Substitutions in a nanobody designed against alpha-ribazole phosphatase

Target, alpha-ribazole phosphatase from Bacillota: MRSKICLIRHGITEGNKHRLYYGHADIPLAEEGIASLKGLVERGIYPDGSNADFYTTGLRRTEQTMEIIYGKREHEILPQLKEMNFGDYEMKSHGELKVLDHYQTWKADKLGTLSPPNGESLQAFYKRIVRGFDDFEKKHMLKVLSMRHKSEEALSIIVCHGGTISAILESIYPKIKDNFYRWIPDPGHGYILYMEDEDVLGVEKF

Starting nanobody: DVQLVESGGGLVQPGGSLRLSCAASESISRIRSLAWYRQGPGEQRELVAVIASAELTAYADSVKGRFTISRDNAKNMVYLLMSNLRPEDTAVYYCNRRGYDPWGQGTQVTVSS

This is the structural model for those sequences.
């Protein structure tokens, strides 16, 4: 049975504008982010949500993004799909952190085993996202089965984060060397996964 | 966590072939990528091959063209077909979800005359 999963990165925040680390910090969209999303809605880039299931991570920026694109709607919160937890580095820039020995050690860690103080490592983040996406897919498959006698395909729409989208797509399209940045879309943009049962047939950037 | 049990290792002459198997404790149909690693004596564990689907595979340069990773979701199995084996392929081979799960005991491959 064919279905779709749509992944949307939240809009621009002040953290993006000032090149701050942030993941679990619950910051809202910037005014420019709100305006940019409205422009994308007017351009018609988003899939029709009339019969979709909706999800956010519960962070304010994802809630605001979903409301701007699809209006106020009943939705489920997937907290396991939150962005990487940068711990004590949250809301700080490279310039502020570069004098710290533990930051330099963390930046040099090619294996992704070290974490920011009170944060999570890249390996722990990938594991959390893969498990969280597996749990979400169970819900999506229940929706697919419930629609087996209907002409419409099941659609799930997840408003989440750049790192989250990267982790999901790196697990689907693996390379010998991971690249955290390969799949990160621009804010407000994302990917549609074309599904047949549990298999990903293809991906489309929008 | 998924338990992954490796088998099929052994002693083989240079130029020979061997097929490693990895049995999963539960369904792998929902697992996006599975991988083979190896660790030679005194070396760090290294990624050898990774598979998401039959057409979505990747290989380390040292084994490209000689090794083939495959998966059989119906049997909950992952395989590594190794051909044209060399002494430097001597290692313990491990199957894992890209390091996300505890490592198994592995299976020893020894390439020597």
């Amino acid at each position: 049975m064919r279905s779709k999963i749509c992944l949307i990165r939240h809009g621009i925040t002040e953290g993006n504008k000032h090149r701050l680390y942030y993941g679990h910090a619950d910051i809202p969209l910037a005014e420019e982010g709100i305006a940019s999303l409205k422009g994308l809605v007017e351009r018609g880039i988003y899939p029709d949500g009339s019969n979709a299931d909706f999800y956010t991570t519960g962070l304010r920026r994802t809630e605001q993004t979903m409301e701007i694109i699809y209006g106020k709607r009943e939705h489920e919160i997937l907290p396991q799909l939150k962005e990487m937890n940068f711990g004590d580095y949250e809301m700080k820039s490279h310039g502020e952190l570069k004098v710290l020995d533990h930051y330099q050690t963390w930046k040099a860690d090619k294996l992704g085993t070290l974490s920011p103080p009170n944060g999570e490592s890249l390996q722990a983040f990938y594991k959390r996202i893969v498990r969280g996406f597996d749990d979400f897919e169970k819900k999506h498959m229940l929706k697919v089965l419930s629609m087996r006698h209907k002409s419409e395909e099941a659609l799930s729409i997840i408003v989440c984060h750049g790192g989250t989208i990267s982790a999901i797509l790196e697990s689907i399209y693996p390379k010998i060397k991971d690249n955290f940045y390969r799949w990160i879309p621009d804010p407000g943009h994302g990917y549609i996964l074309y599904m047949e049962d549990e298999d990903v047939l293809g991906v489309e950037k929008f | 966590d998924v338990q992954l049990v490796e088998s099929g290792g052994g002693l083989v002459q240079p130029g020979g072939s061997l097929r490693l198997s990895c049995a999963a404790s539960e369904s792998i149909s929902r697992i996006r990528s599975l991988a083979w690693y190896r660790q030679g004596p005194g070396e760090q564990r290294e990624l050898v091959a990774v598979i998401a689907s039959a057409e979505l595979t990747a290989y380390a340069d040292s084994v490209k063209g000689r090794f083939t990773i495959s998966r059989d979701n119906a049997k909950n199995m992952v395989y590594l077909l190794m051909s044209n084996l060399r002494p430097e392929d001597t290692a313990v081979y491990y199957c894992n979800r890209r390091g996300y799960d505890p490592w198994g005991q592995g299976t020893q491959v020894t390439v020597s005359s």

The site comprises helical target residues between Q123 and E137, a further helical stretch at E170 to I172, and the adjoining loop from Y173. Initially, nanobody CDR2 lies against this loop, CDR1 reaches target E137 and E198, and CDR3 meets target Y126, K127, V130, K175 and D178. Numbering is sequential along each chain, not by an antibody scheme. All structures and outcomes are computed, and none is measured. Each design is compared with the template, the best design up to that point, and all substitutions are in the nanobody.

Design 1 introduces R98Y and G99L in CDR3 and is predicted to be beneficial. R98 forms a salt bridge with target D178 and a hydrogen bond to the K175 backbone, whereas Y98 hydrogen-bonds to target E170 and rests against E170 and P174. G99 has no persistent contact, but L99 lies against target Y126, V130, E170 and S171. Nanobody S33 also gains a hydrogen bond to the target S171 backbone. Added nonpolar burial plausibly outweighs the lost salt bridge, although the substitutions cannot be credited separately. This design becomes the template.

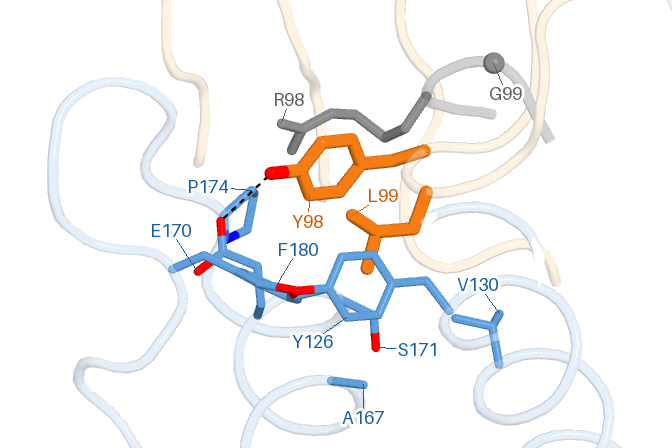
R98Y and G99L near target Y126, V130, E170 and P174, with old side chains gray, new ones orange and target residues blue. Here and below, any dashes link polar atoms that lie close in one sampled model; the text follows the consensus of the predictions, so the two can differ.

Design 2, L56I in CDR2, is predicted to be neutral. Both side chains contact target Y173 and P174, suggesting that these rings accept either isomer as a hydrophobic partner. The template keeps L56.

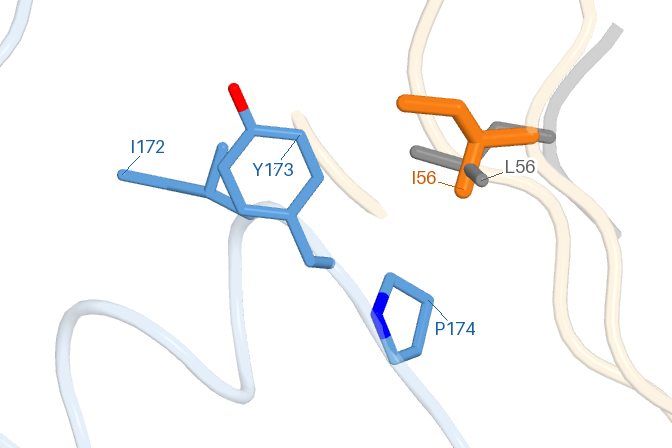
L56I beside target I172, Y173 and P174.

Design 3 combines R30Y in CDR1 with Y98A in CDR3, and the predicted effect is strongly deleterious. No reliable binding pose emerges. Tyrosine cannot reproduce the salt bridge from R30 to target E198, and alanine lacks the ring and hydroxyl that Y98 presents to target E170 and P174. Either loss could be responsible.

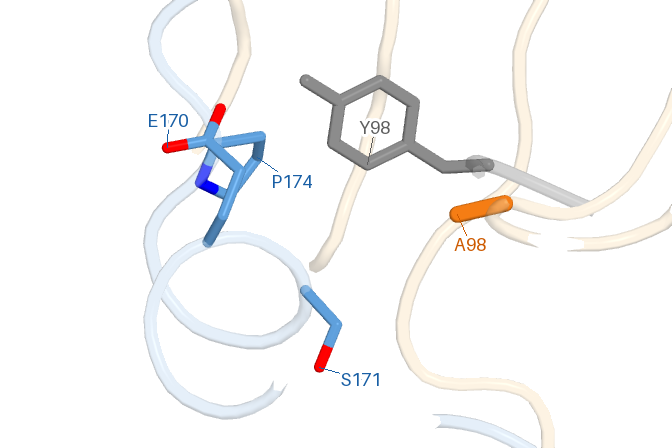
Y98A laid onto the template's pose, near target E170, S171 and P174.

In design 4, V50W in CDR2 is predicted to be strongly deleterious. V50 fits against target P174 and I176, while the tryptophan variant cannot be docked with confidence. Both residues are hydrophobic, so the likely difficulty is an indole too large for the space beside the target loop.

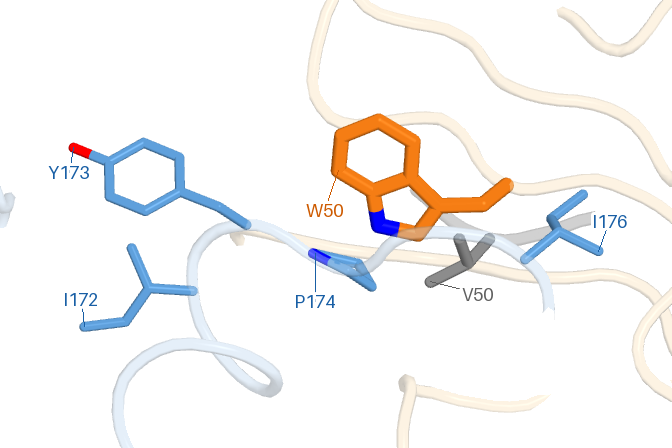
V50W beside target Y173, P174 and I176.

Design 5 carries S33A in CDR1, with a neutral predicted effect. The serine's hydrogen bond to the target S171 backbone gives way to marginal contact with S171 and P174, and framework R45 loses its hydrogen bond to target Q123. These bonds appear dispensable, perhaps because water satisfies the same groups about as well. S33 is retained.

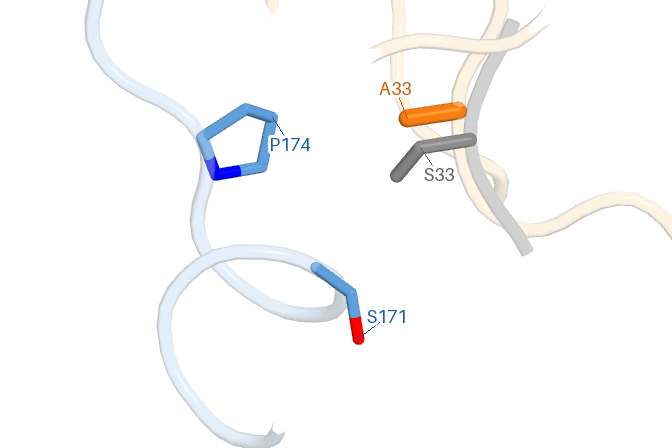
S33A beside target S171 and P174.

Design 6 pairs A52G in CDR2 with Y98D in CDR3 and is predicted to be strongly deleterious. The model finds no dependable pose. Glycine removes the methyl group that meets target P174, and aspartate replaces a hydrogen-bond donor to target E170 with a like charge. Repulsion is plausible, but this pair does not isolate it.

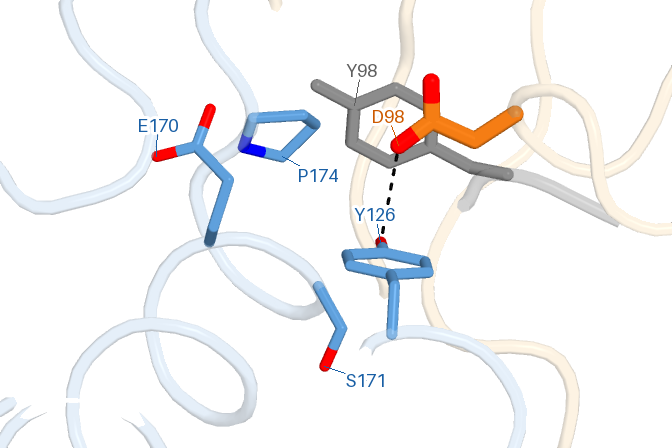
Y98D near target Y126, E170, S171 and P174.

For design 7, R32N in CDR1 with Y100E in CDR3, the prediction is strongly deleterious, and the complex is left undefined. In the template, R32 forms a salt bridge with target E137 and a hydrogen bond to the E198 backbone, while Y100 lies on target K127 and V130. Asparagine lacks the charge and reach of arginine, and glutamate offers less nonpolar surface than tyrosine, so both may contribute.

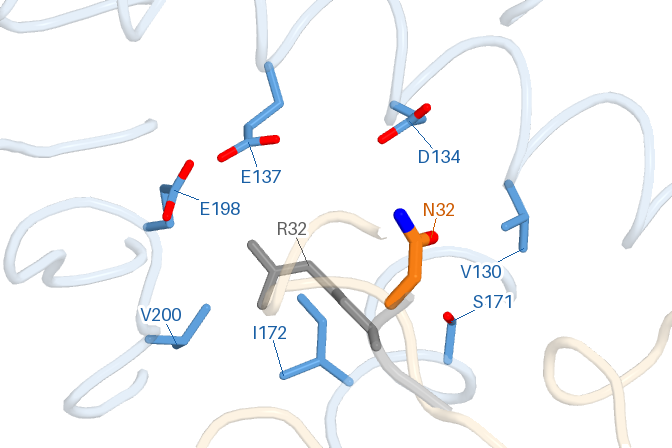
R32N near target D134, E137, I172 and E198.

Design 8 combines A52S in CDR2 with Y100N in CDR3 and is predicted to be beneficial. S52 keeps the alanine's contact with target P174. N100 gives up the tyrosine's packing on target K127 and V130 and only grazes Q123, while the backbone of nanobody D101 gains a hydrogen bond to Q123. Elsewhere, nanobody D1, Q44 and R45 lose contacts with target R131, L111 and Q123, respectively. These changes do not readily explain the gain, although a smaller residue at position 100 may let CDR3 settle differently. Both substitutions enter the template, in which nanobody R32 now forms salt bridges with target D134 and E137 and lies against F133 and S171.

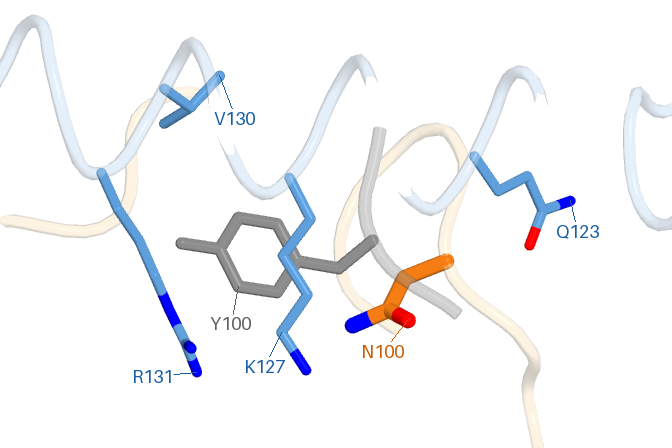
Y100N near target Q123, K127, V130 and R131.

Design 9, R32L in CDR1 with Y98D in CDR3, is predicted to be strongly deleterious. It yields no credible pose. Leucine might pack against target F133 but cannot pair with D134 or E137, and aspartate would again bring negative charge toward target E170. Their effects cannot be separated here.

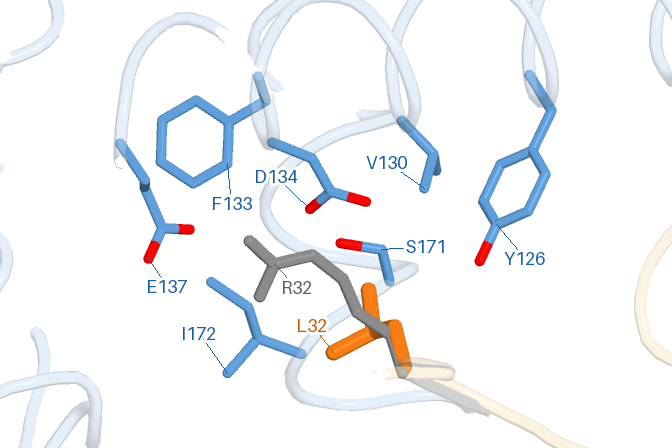
R32L laid onto the template's pose, near target F133, D134, E137 and S171.

Design 10 introduces S52W in CDR2 and Y98H in CDR3, a combination predicted to be strongly deleterious. The nanobody has no well-defined position on the target. Tryptophan may crowd target P174, which serine already touches, and histidine may be too short to reproduce the tyrosine's hydrogen bonds to target E170 and the K175 backbone.

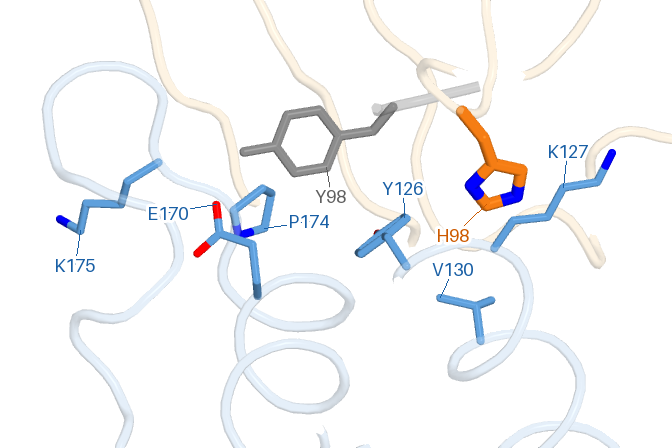
Y98H laid onto the template's pose, near target E170, P174 and K175.

In design 11, S33R in CDR1 and Y98R in CDR3 together have a strongly deleterious predicted effect, with no trustworthy pose. A long, charged side chain may not fit where S33 meets the target S171 backbone, and the reversion at position 98 removes the ring from target P174. The starting nanobody does dock with R98, so that arginine does not by itself preclude a modelled complex.

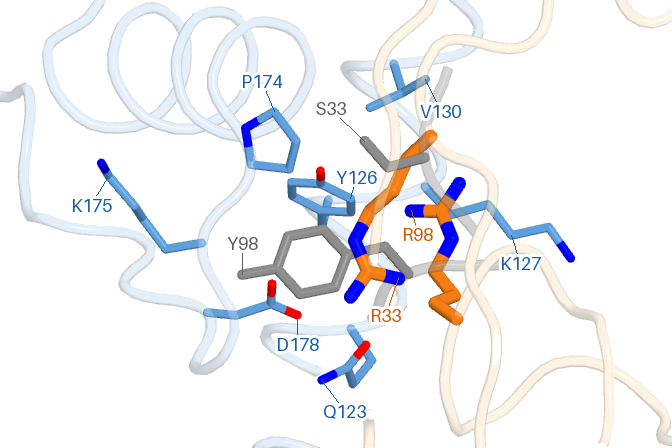
Y98R and S33R near target Y126, P174, K175 and D178.

Design 12 makes the single substitution A58S in CDR2, which is predicted to be beneficial. Serine preserves the alanine's contact with target K175 and adds a hydrogen bond to the I176 backbone. The gain probably comes from a hydroxyl that reaches the loop's main chain while adding little bulk. S58 is carried forward in the template.

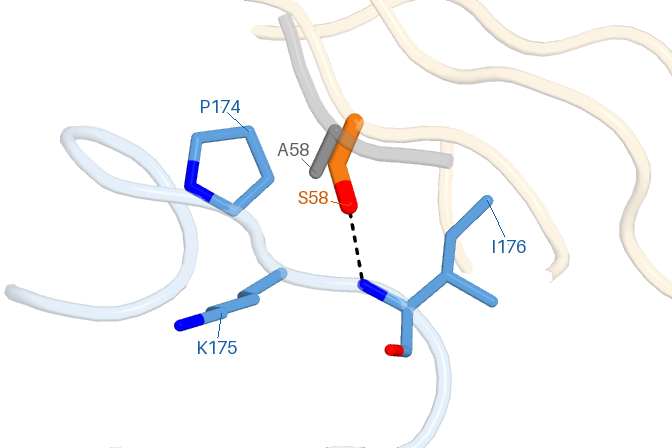
A58S beside target P174, K175 and I176.

Design 13 carries R32T in CDR1 and Y98F in CDR3 and is predicted to be strongly deleterious. No pose is assigned with confidence. Threonine cannot form the salt bridges to target D134 and E137, while phenylalanine keeps a ring for target P174 but has no hydroxyl for E170. Because position 32 also changes, the result does not establish that this hydroxyl is required.

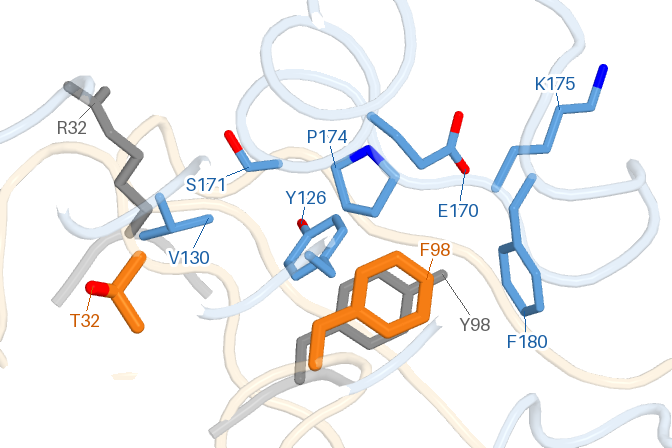
Y98F and R32T near target Y126, E170, S171 and P174.

In design 14, Y98D alone is predicted to be strongly deleterious. The tyrosine's hydrogen bond to target E170 and packing on E170 and P174 disappear along with any reliable pose. Lost ring contact and repulsion between carboxylates are both reasonable explanations. This substitution could suffice to account for designs 6 and 9, which therefore say little about A52G or R32L.

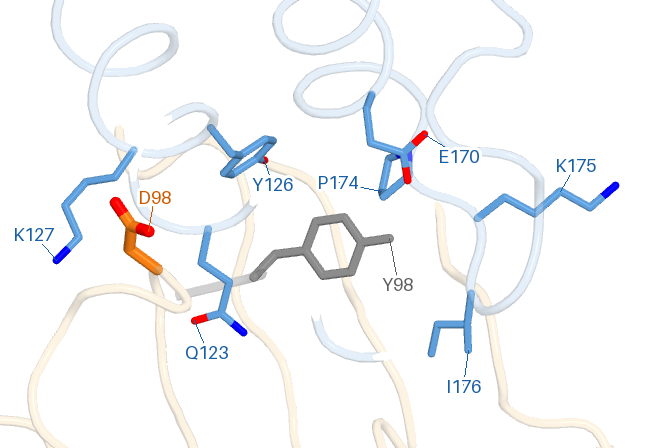
Y98D laid onto the template's pose, near target E170, P174 and K175.

Design 15 combines S58M in CDR2 with N100R in CDR3, and the prediction is strongly deleterious. The pose becomes uncertain. Methionine is bulkier than serine and lacks its hydroxyl for the target I176 backbone. Arginine would bring positive charge near target K127, which N100 only brushes. Neither explanation is tested separately.

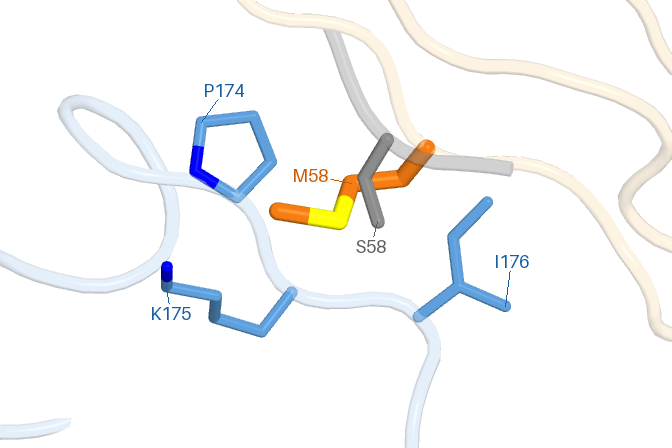
S58M beside target P174, K175 and I176.

Design 16, R32N alone in CDR1, is predicted to be strongly deleterious. A pose is still obtained, but N32 touches only target I172, losing the salt bridges to D134 and E137 and the packing on F133 and S171. Nanobody L47, L99 and D101 also lose contacts with target L111, F180 and Q123, respectively. New contacts, including a salt bridge from nanobody R97 to target D134, do not compensate. This suggests that the acidic patch needs a long, positively charged side chain at position 32 itself.

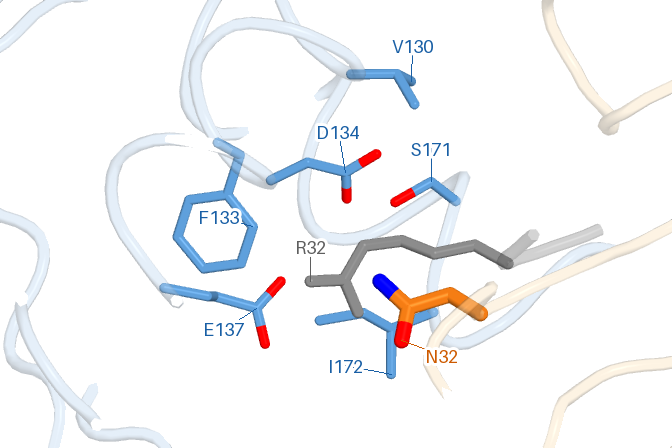
R32N near target F133, D134, E137 and I172.

The best design overall is design 12, which carries A52S, A58S, R98Y, G99L and Y100N. Its interface is modelled with confidence, and it is predicted to be a large improvement on the starting nanobody.

Final nanobody: DVQLVESGGGLVQPGGSLRLSCAASESISRIRSLAWYRQGPGEQRELVAVISSAELTSYADSVKGRFTISRDNAKNMVYLLMSNLRPEDTAVYYCNRYLNDPWGQGTQVTVSS

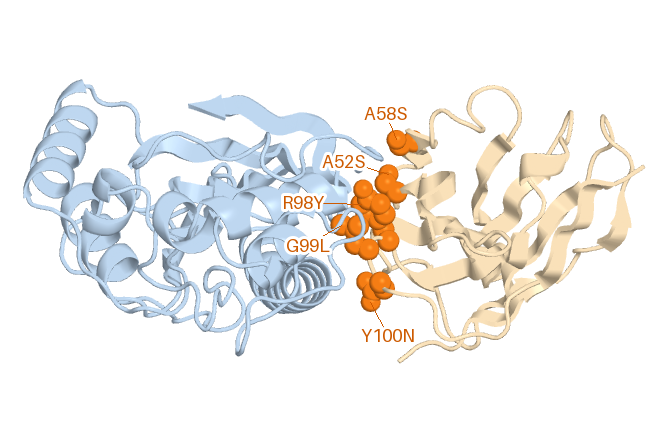
The final complex, with the target pale blue, the nanobody pale orange and side chains that differ from the start as orange spheres.

For this target, the predictions favor arginine at nanobody position 32, paired with target D134 and E137, and tyrosine at 98, set against target E170 and P174. Leucine at 99, introduced together with that tyrosine, covers target Y126 and F180. Along the target loop from Y173 to I176, they favor modest side chains: valine at 50, a small residue at 52, leucine or isoleucine at 56, and serine at 58 to hydrogen-bond to the backbone, with framework L47 against target L111 and I176. Position 33 accepts serine or alanine, and position 100 needs no aromatic ring. The clearest things to avoid are tryptophan at 50, aspartate at 98 and a short, neutral residue such as asparagine at 32. Large side chains at 33, 52 and 58, and charged ones at 100, are also suspect, although they appear only alongside other substitutions.